Side-chain edits to a minibinder against a Mycena DUF6593 domain-containing protein

The site on this Mycena DUF6593 domain-containing protein poses a mixed chemical problem. A largely nonpolar helical surface lies beside loops that present aromatic rings, charges and backbone groups, so a binder must cover the greasy parts without stranding the polar ones. All structures and outcomes here are computed, not measured.

Target sequence: MFLKMTEISPINTVFYDGNTGRPLYKTSTPKLLGGTTHVSCAIESPLTSPEHGGAETTQFAHLASIDFHEYHIKKPSVITFRGNERVVNEWLKKEGAGRGWWGPHRPFTAEDGKDYKWLLKANHVELRTNDVSEILVACFHPRKDRLFKKGKEPAALEVKEGYEAILDEIVVTFVFLEQLRGIYDRGEEVIS

Starting binder, a three-helix protein of 83 residues: METLEERVEKLQKRVDKLPDDNPSLLEKIHVLQFFIVQLLEIIKNSDDEKEKKEAEKKAEKLISELENLIEKVEKEQKEKKKQ

Predicted starting complex, target first:
Amino acid sequence: MFLKMTEISPINTVFYDGNTGRPLYKTSTPKLLGGTTHVSCAIESPLTSPEHGGAETTQFAHLASIDFHEYHIKKPSVITFRGNERVVNEWLKKEGAGRGWWGPHRPFTAEDGKDYKWLLKANHVELRTNDVSEILVACFHPRKDRLFKKGKEPAALEVKEGYEAILDEIVVTFVFLEQLRGIYDRGEEVIS
Amino acid sequence: METLEERVEKLQKRVDKLPDDNPSLLEKIHVLQFFIVQLLEIIKNSDDEKEKKEAEKKAEKLISELENLIEKVEKEQKEKKKQ
């Protein structure tokens, strides 16, 4: 499954099904700096009918809130997922030296009771099983700017077959970690 | 001598008061703050004295850059209020 993105920013975009074009998730950050990111998921409306004014209005239900505070010395980042508040560094624990330009691996246990880890790479994040097999579960494909005139390749979060049961958790954690990876990426320009 | 952590806390309070009308400049401020926080974490948690010394040196440089940038934004804000 490919979750294509309408915008480059993970915190202000719509994730849509690459096959059907249907919206599946939406992120919104009304206050650009220091604001809360709201993550919502599409819900099926039985009243989406052409007679009701035409365009199908995708309704979204709240899924998570992300309070990004990685720039604060004392205030932790917090994700409230399905109403459960979690300190990010306790949930998505930092493992490794923590000195890498891209940051450490982020292991966690998902709602299915299985162990996964996010890896922050130079231009993408990827999710793998946290075992010796390291099976690829999800992979971010950045937007391609060099392309055919009518067909800019949108950014997409690829989720492998069989992981749909934790899709909500994959999307929410992806939004936080891609925002984080983006700051590391921009830091090379600011610090140098 | 004021600790690096105390100096950063004061700077973060000044950033919270800045207007949200120059998002590119505020983004640069937030990126600097982010890396300063990572360096302070290394200073606090590392067992390697050489690593801590390098992190302190880098933090001093970034804190000075952050302070200069905040002052620039604050000066521009004051000049607008004169009009």

Each trial edits the binder and is compared with the parent, the best design up to that point.

Trial 1. Glu9→Lys/Glu27→Gln/Phe35→Tyr/Glu41→Met. The glutamates form salt bridges with target Lys74, Arg186 and Lys94, respectively, and Phe35 rests on target Ile183, Tyr184, Gly187 and Ile191. Predicted binding is far weaker, and the starting design remains the parent. No reliable binding arrangement emerges. Removing acidic partners and adding a hydroxyl to a nonpolar contact could both be costly.

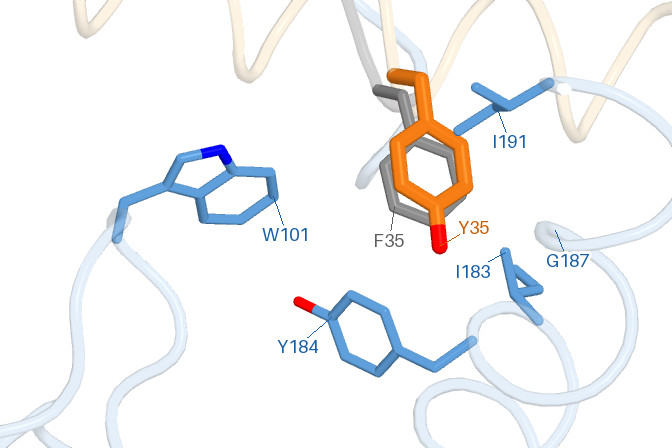
Phe35→Tyr near target Ile183, Tyr184, Gly187 and Ile191, with the old side chain gray, the new one orange and target residues blue. Only one of the repeated predictions is pictured each time, with dashes for its possible hydrogen bonds; a bond that most other predictions lack is treated as absent in the text.

Trial 2. Gln12→Val. In the first helix, Gln12 hydrogen-bonds to the backbone of target Tyr71 and Ile73 and lies against His72 and Ile73. Predicted binding weakens, so the edit is dropped. Valine only grazes target His72, and probably lacks both the reach and the polar tip this loop needs.

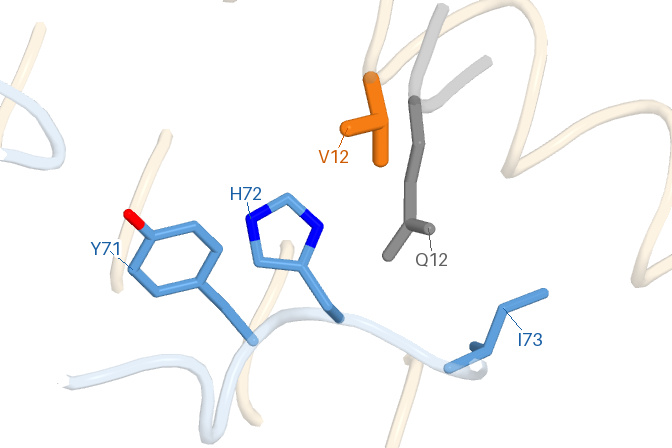
Gln12→Val beside target Tyr71, His72 and Ile73.

Trial 3. Lys28→Glu/Phe34→Ser/Val37→Ala/Ile42→Phe, all in the second helix. Phe34 spans target Glu70, Tyr71, Leu180, Ile183 and Tyr184, while Val37 covers target Tyr71, His72 and Ile73. Lys28 and Ile42 merely brush the target. The set is rejected for weaker predicted binding. Ser34 bonds to the target Tyr71 backbone but retains packing only with Tyr71 and Ile183, and Ala37 reaches only target Ile73. Lost central packing is a plausible cause.

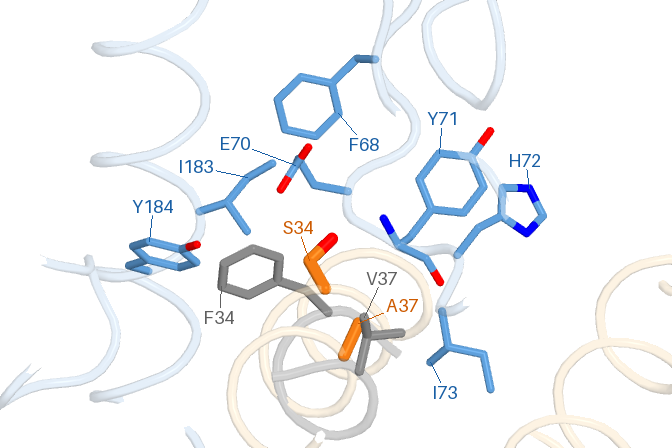
Phe34→Ser/Val37→Ala with target Glu70, Tyr71, His72, Ile73, Ile183 and Tyr184.

Trial 4. His30→Leu/Gln33→Met. Both second-helix residues lie against target Tyr71, and His30 also meets target Leu33. Predicted binding is stronger, and this design becomes the parent. Leu30 keeps those contacts and adds target Ile183, while Met33 stays on target Tyr71. Binder Asp20 gains contact with target Lys31, though binder Glu41 loses its salt bridge. Nonpolar side chains may suit this greasy patch, but neither edit can be credited separately.

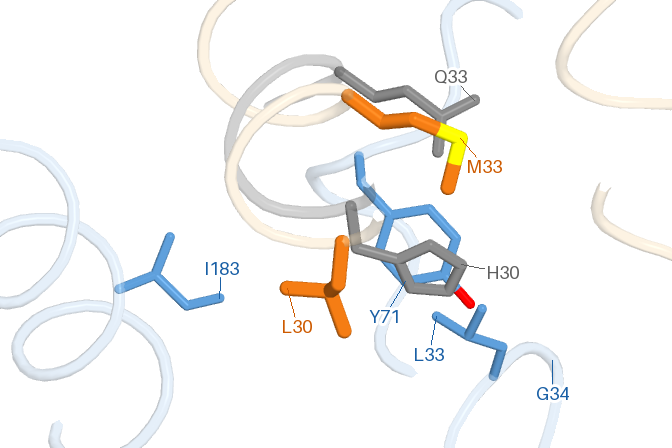
His30→Leu/Gln33→Met near target Leu33, Tyr71 and Ile183.

Trial 5. Gln12→Met/Ile29→His/Leu62→Met/Glu65→Lys. Here Gln12 hydrogen-bonds to target His72 and the Tyr71 backbone. Ile29 and Leu62 skim target Leu33 and Ile191, respectively, and Glu65 has no lasting contact. Weaker predicted binding leaves the parent in place. Met12 packs against target His72 and Ile73 without hydrogen bonding, while Met62 and Lys65 engage target Ile191. As with valine, losing the polar tip at binder position 12 may be responsible.

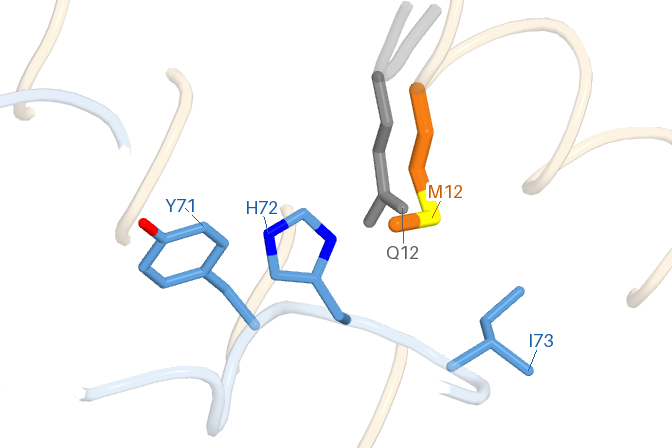
Gln12→Met beside target Tyr71, His72 and Ile73.

Trial 6. Val31→Ile/Phe34→His/Val37→Leu/Lys78→Ala. Val31 touches target Arg186, Phe34 bridges the target's helix and Tyr71 loop, Val37 sits on that loop, and Lys78 makes no steady contact. Predicted binding is essentially unchanged, and the parent is kept. Ile31 meets target Ile183 and Val190, and Leu37 keeps valine's partners. His34 gives up target Tyr71 and Leu180 but hydrogen-bonds to Tyr184 and the Glu70 backbone. Polar gains may offset lost packing.

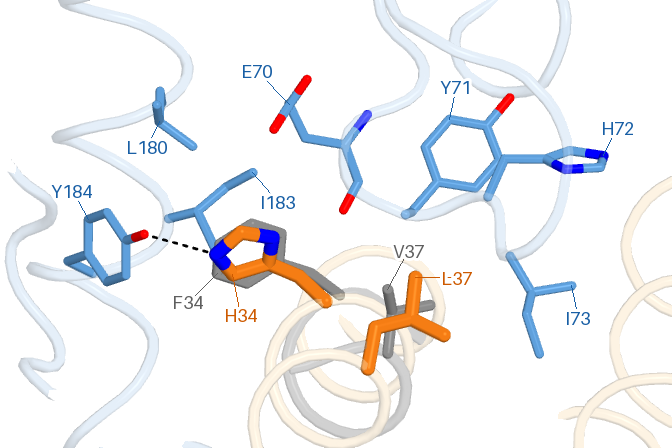
Phe34→His/Val37→Leu among target Glu70, Tyr71, His72, Ile73, Leu180, Ile183 and Tyr184.

Trial 7. Asp20→Trp/Glu27→Ala/Leu30→Met/Glu51→Tyr. Asp20, in a binder loop, touches target Lys31. Glu27 and Glu51 pair with target Arg186 and Arg99, and Leu30 contacts target Leu33, Tyr71 and Ile183. This combination is discarded, its predicted binding being much weaker. Met30 preserves leucine's contacts and Trp20 lies on target Leu33, but Ala27 and Tyr51 cannot form salt bridges. As in trial 1, stripping acids from basic partners is a likely contributor.

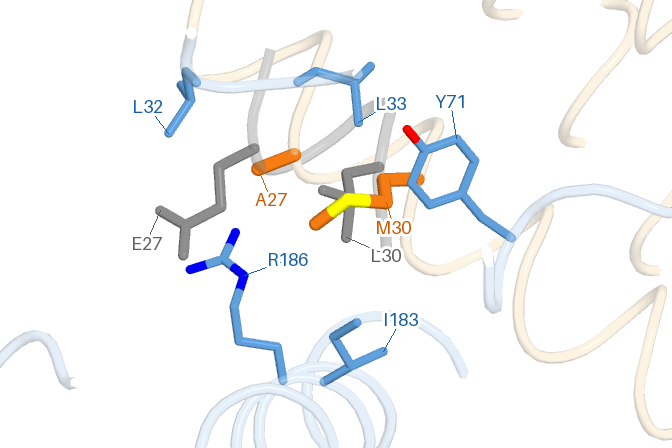
Leu30→Met/Glu27→Ala with target Leu33, Tyr71, Ile183 and Arg186.

Trial 8. Glu5→Leu/Ile29→Lys/Phe34→Tyr/Leu62→Asn. Glu5 rests on target Ile73, Phe34 holds its central position, and Ile29 and Leu62 lightly touch target Leu33 and Ile191. Predicted binding is far weaker, and no edit is retained. Tyr34 keeps the ring's contacts and adds a hydrogen bond to target Tyr184. Leu5 loses its contact, and Lys29 and Asn62 put polar side chains against nonpolar ones. Binder Gln12 also loses its bond to the target Tyr71 backbone. These changes do not clearly explain so large a decline.

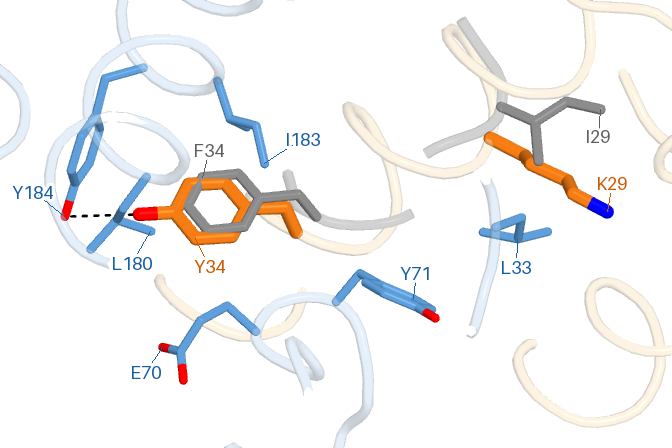
Phe34→Tyr/Ile29→Lys with target Leu33, Tyr71, Leu180, Ile183 and Tyr184.

Trial 9. Leu18→Phe/Val31→Ile/Gln38→Glu/Lys52→Arg. Val31 touches target Arg186 and Gln38 lies on target Trp101, while Leu18 and Lys52 have no persistent partners. The result is stronger predicted binding, and the whole set enters the parent. Glu38 hydrogen-bonds to target Tyr184, Ile31 packs against target Val190, Phe18 grazes target Lys31, and Arg52 stays clear. A carboxylate is a good acceptor for a tyrosine hydroxyl, which may help, but no edit is isolated.

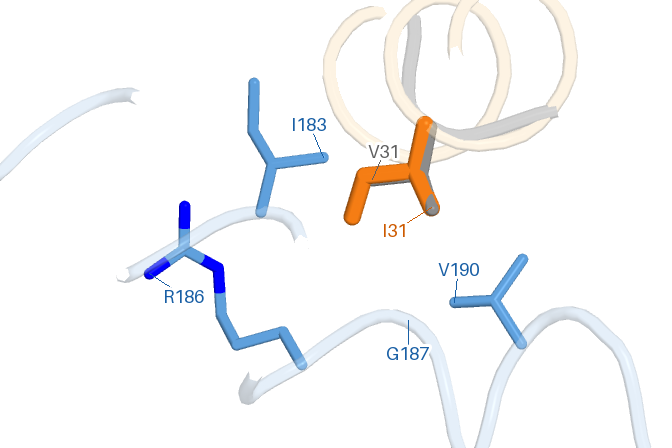
Val31→Ile near target Ile183, Arg186, Gly187 and Val190.

Trial 10. Pro23→Glu/Val37→Leu. Pro23, early in the second helix, brushes target Leu32, and Val37 covers target Tyr71, His72 and Ile73. Predicted binding is weaker, so the parent stands. Glu23 makes only glancing contacts, and Leu37 keeps valine's partners. However, binder Gln12 loses its bond to the target Tyr71 backbone, and binder Leu30 leaves target Leu32 and Ile183. Either edit might shift the helix slightly.

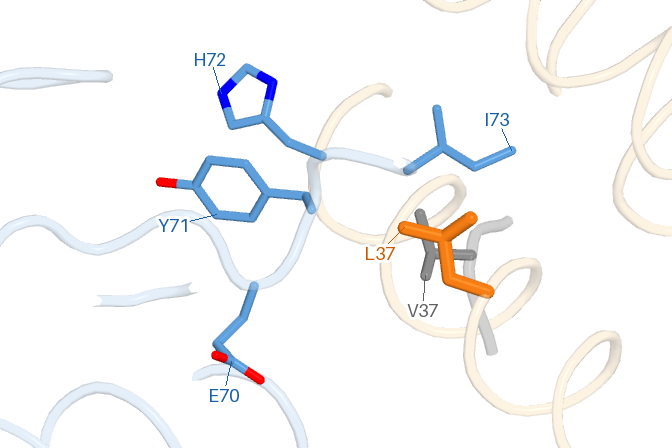
Val37→Leu with target Glu70, Tyr71, His72 and Ile73.

Trial 11. Pro23→Met/Ile29→Met/Met33→Trp/Val37→Ile. Pro23 and Ile29 skim target Leu32 and Leu33, while Met33 and Val37 both lie on target Tyr71. A large loss of predicted binding rules out this set. The complex cannot be modelled with confidence, so new contacts are unknown. Crowding around target Tyr71 by the larger Trp33 and Ile37 is one possibility.

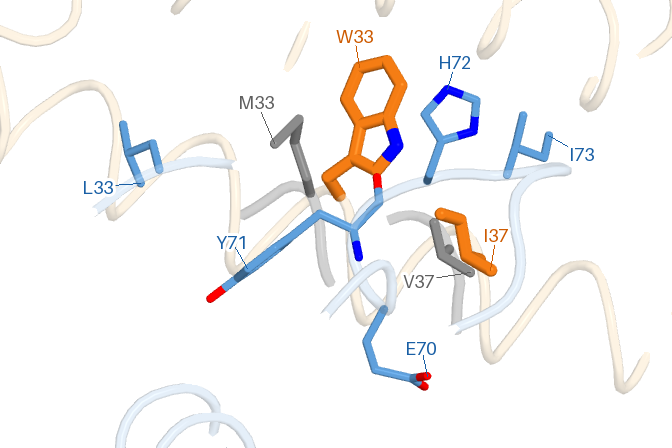
Val37→Ile/Met33→Trp near target Leu33, Tyr71, His72 and Ile73.

Trial 12. Leu26→Ile/Leu30→His/Val37→Leu/Lys58→Met. Leu26 meets target Leu33, and Leu30 meets target Leu32, Leu33, Tyr71 and Ile183. Val37 sits on the target's Tyr71 loop, and Lys58 bonds to the target Ile191 backbone. Predicted binding stays about level, and the parent is retained. Ile26 and Leu37 keep their partners, His30 holds only target Tyr71, and Met58 disengages. A new salt bridge from binder Glu38 to target Lys94 may compensate. Leucine at position 30 thus appears dispensable in this combination.

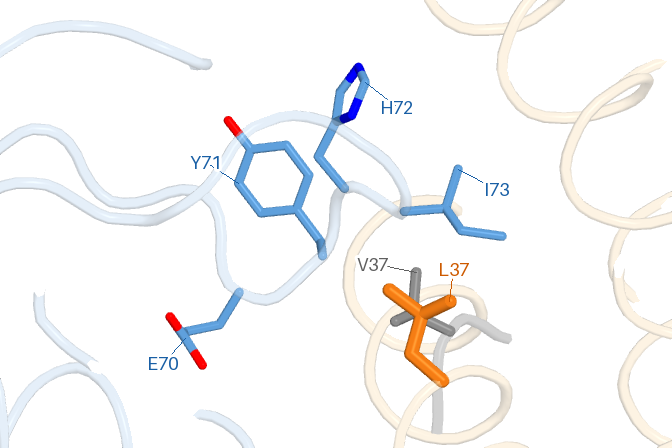
Val37→Leu beside target Tyr71, His72 and Ile73.

Trial 13. Gln12→Glu. The glutamine hydrogen-bonds to target His72 and to the backbone of Tyr71 and Ile73. Predicted binding strengthens, and the edit is carried forward. Glu12 gives up the target Tyr71 bond, keeps the others and packs against His72. Binder Asp16, a helical turn away, gains hydrogen bonds to target Tyr71 and the Gly34 backbone. Unlike valine or methionine, glutamate preserves both reach and hydrogen bonding, and it may seat the first helix better against the target's loops.

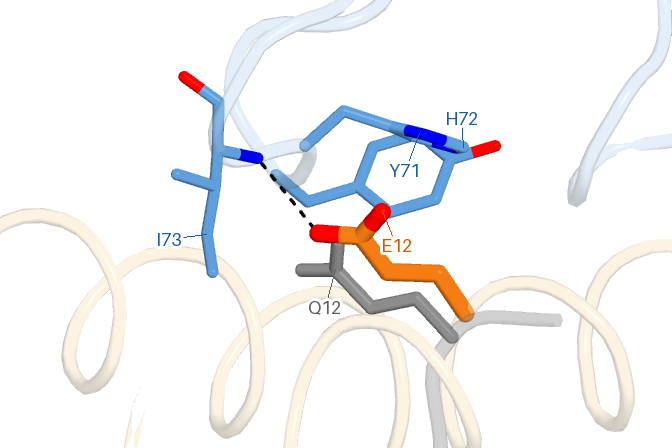
Gln12→Glu beside target Tyr71, His72 and Ile73.

Trial 14. Val37→Leu. Valine again contacts target Tyr71, His72 and Ile73. On its own, this edit gives weaker predicted binding and is not kept. Leucine touches the same residues, but binder Asp16 loses its backbone bond to target Lys31 and its hold on Gly34. The extra bulk probably disturbs neighboring contacts, a cost that accompanying edits or a different parent may have masked in trials 6 and 12.

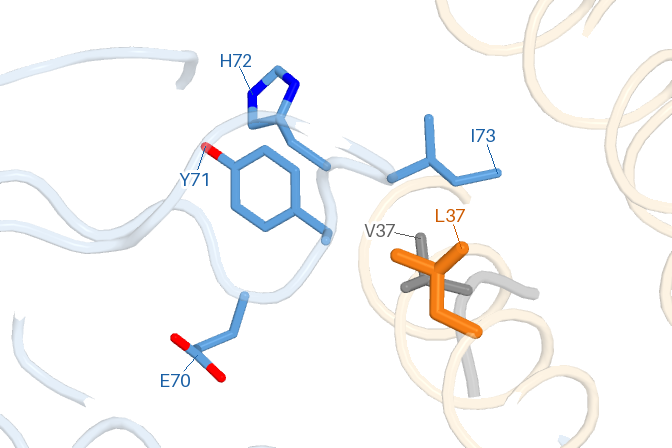
Val37→Leu against target Glu70, Tyr71, His72 and Ile73.

Trial 15. Glu65→Lys. This third-helix glutamate only brushes target Val190. Predicted binding shows no real change, so the parent keeps glutamate. Lys65 hydrogen-bonds to the target Val190 backbone, but such a peripheral bond probably gains little over bonding to water.

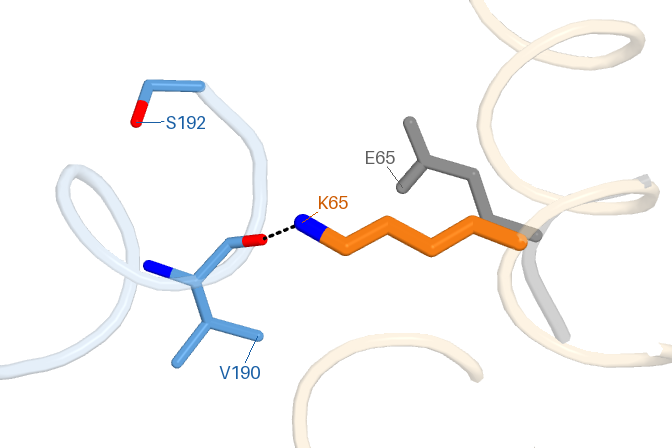
Glu65→Lys near target Val190 and Ser192.

Trial 16. Asp16→Glu/Leu30→Gly/Glu38→Gln/Glu65→Ile. Asp16 hydrogen-bonds to target Lys31, Gly34, Tyr71 and His72, and Leu30 packs against target Leu32, Leu33, Tyr71 and Ile183. Glu38 bonds to target Tyr184, and Glu65 skims target Val190. Predicted binding is weaker, and the edits are set aside. Glu16 and Gly30 retain only faint contacts, Gln38 returns to target Trp101, and Ile65 has no steady partner. The longer acid may not fit aspartate's network, although lost packing and the lost Tyr184 bond could also account for the result.

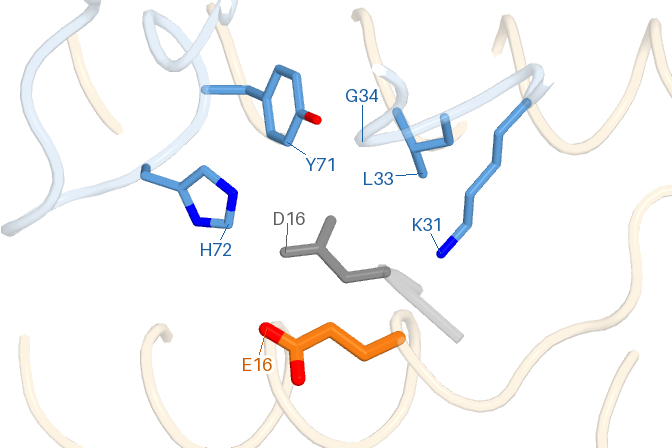
Asp16→Glu among target Lys31, Leu33, Gly34, Tyr71 and His72.

The best design overall comes from trial 13 and carries Gln12→Glu/Leu18→Phe/His30→Leu/Val31→Ile/Gln33→Met/Gln38→Glu/Lys52→Arg. Its interface is modelled with confidence, and its predicted binding is far stronger than that of the starting design.

Final sequence: METLEERVEKLEKRVDKFPDDNPSLLEKILILMFFIVELLEIIKNSDDEKERKEAEKKAEKLISELENLIEKVEKEQKEKKKQ

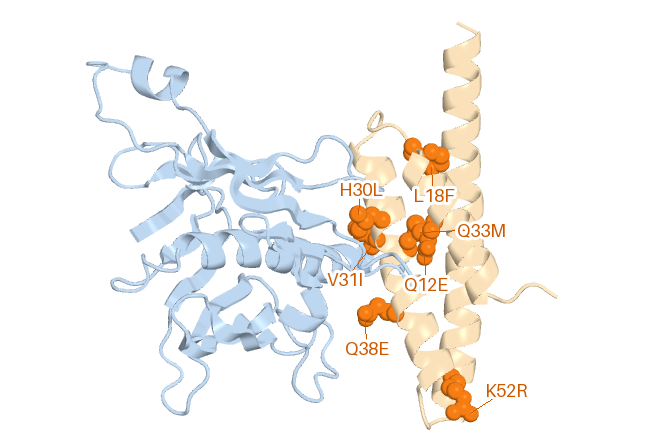
The final complex, with the target pale blue, the binder pale orange and side chains that differ from the start shown as orange spheres.

For this target, the predictions favor a nonpolar second helix flanked by well-placed acids. Binder Phe34 bridges target Tyr71 and the helix bearing Leu180, Ile183 and Tyr184. Binder Leu30 and Met33 surround target Tyr71, Ile31 and Phe35 cover the target helix toward Val190 and Ile191, and compact Val37 fits the target loop from Tyr71 to Ile73. The clearest single-edit evidence supports glutamate at binder position 12 and valine over leucine at 37. Grouped edits suggest keeping binder Asp16 between the target loops, Glu38 by target Tyr184, and Glu9 and Glu27 opposite target Lys74 and Arg186. The predictions disfavor nonpolar residues at binder position 12 and, less certainly, very small ones at 30 and 34, added bulk around target Tyr71, and removal of salt-bridging acids. An extra hydrogen bond at the rim offers little expected gain.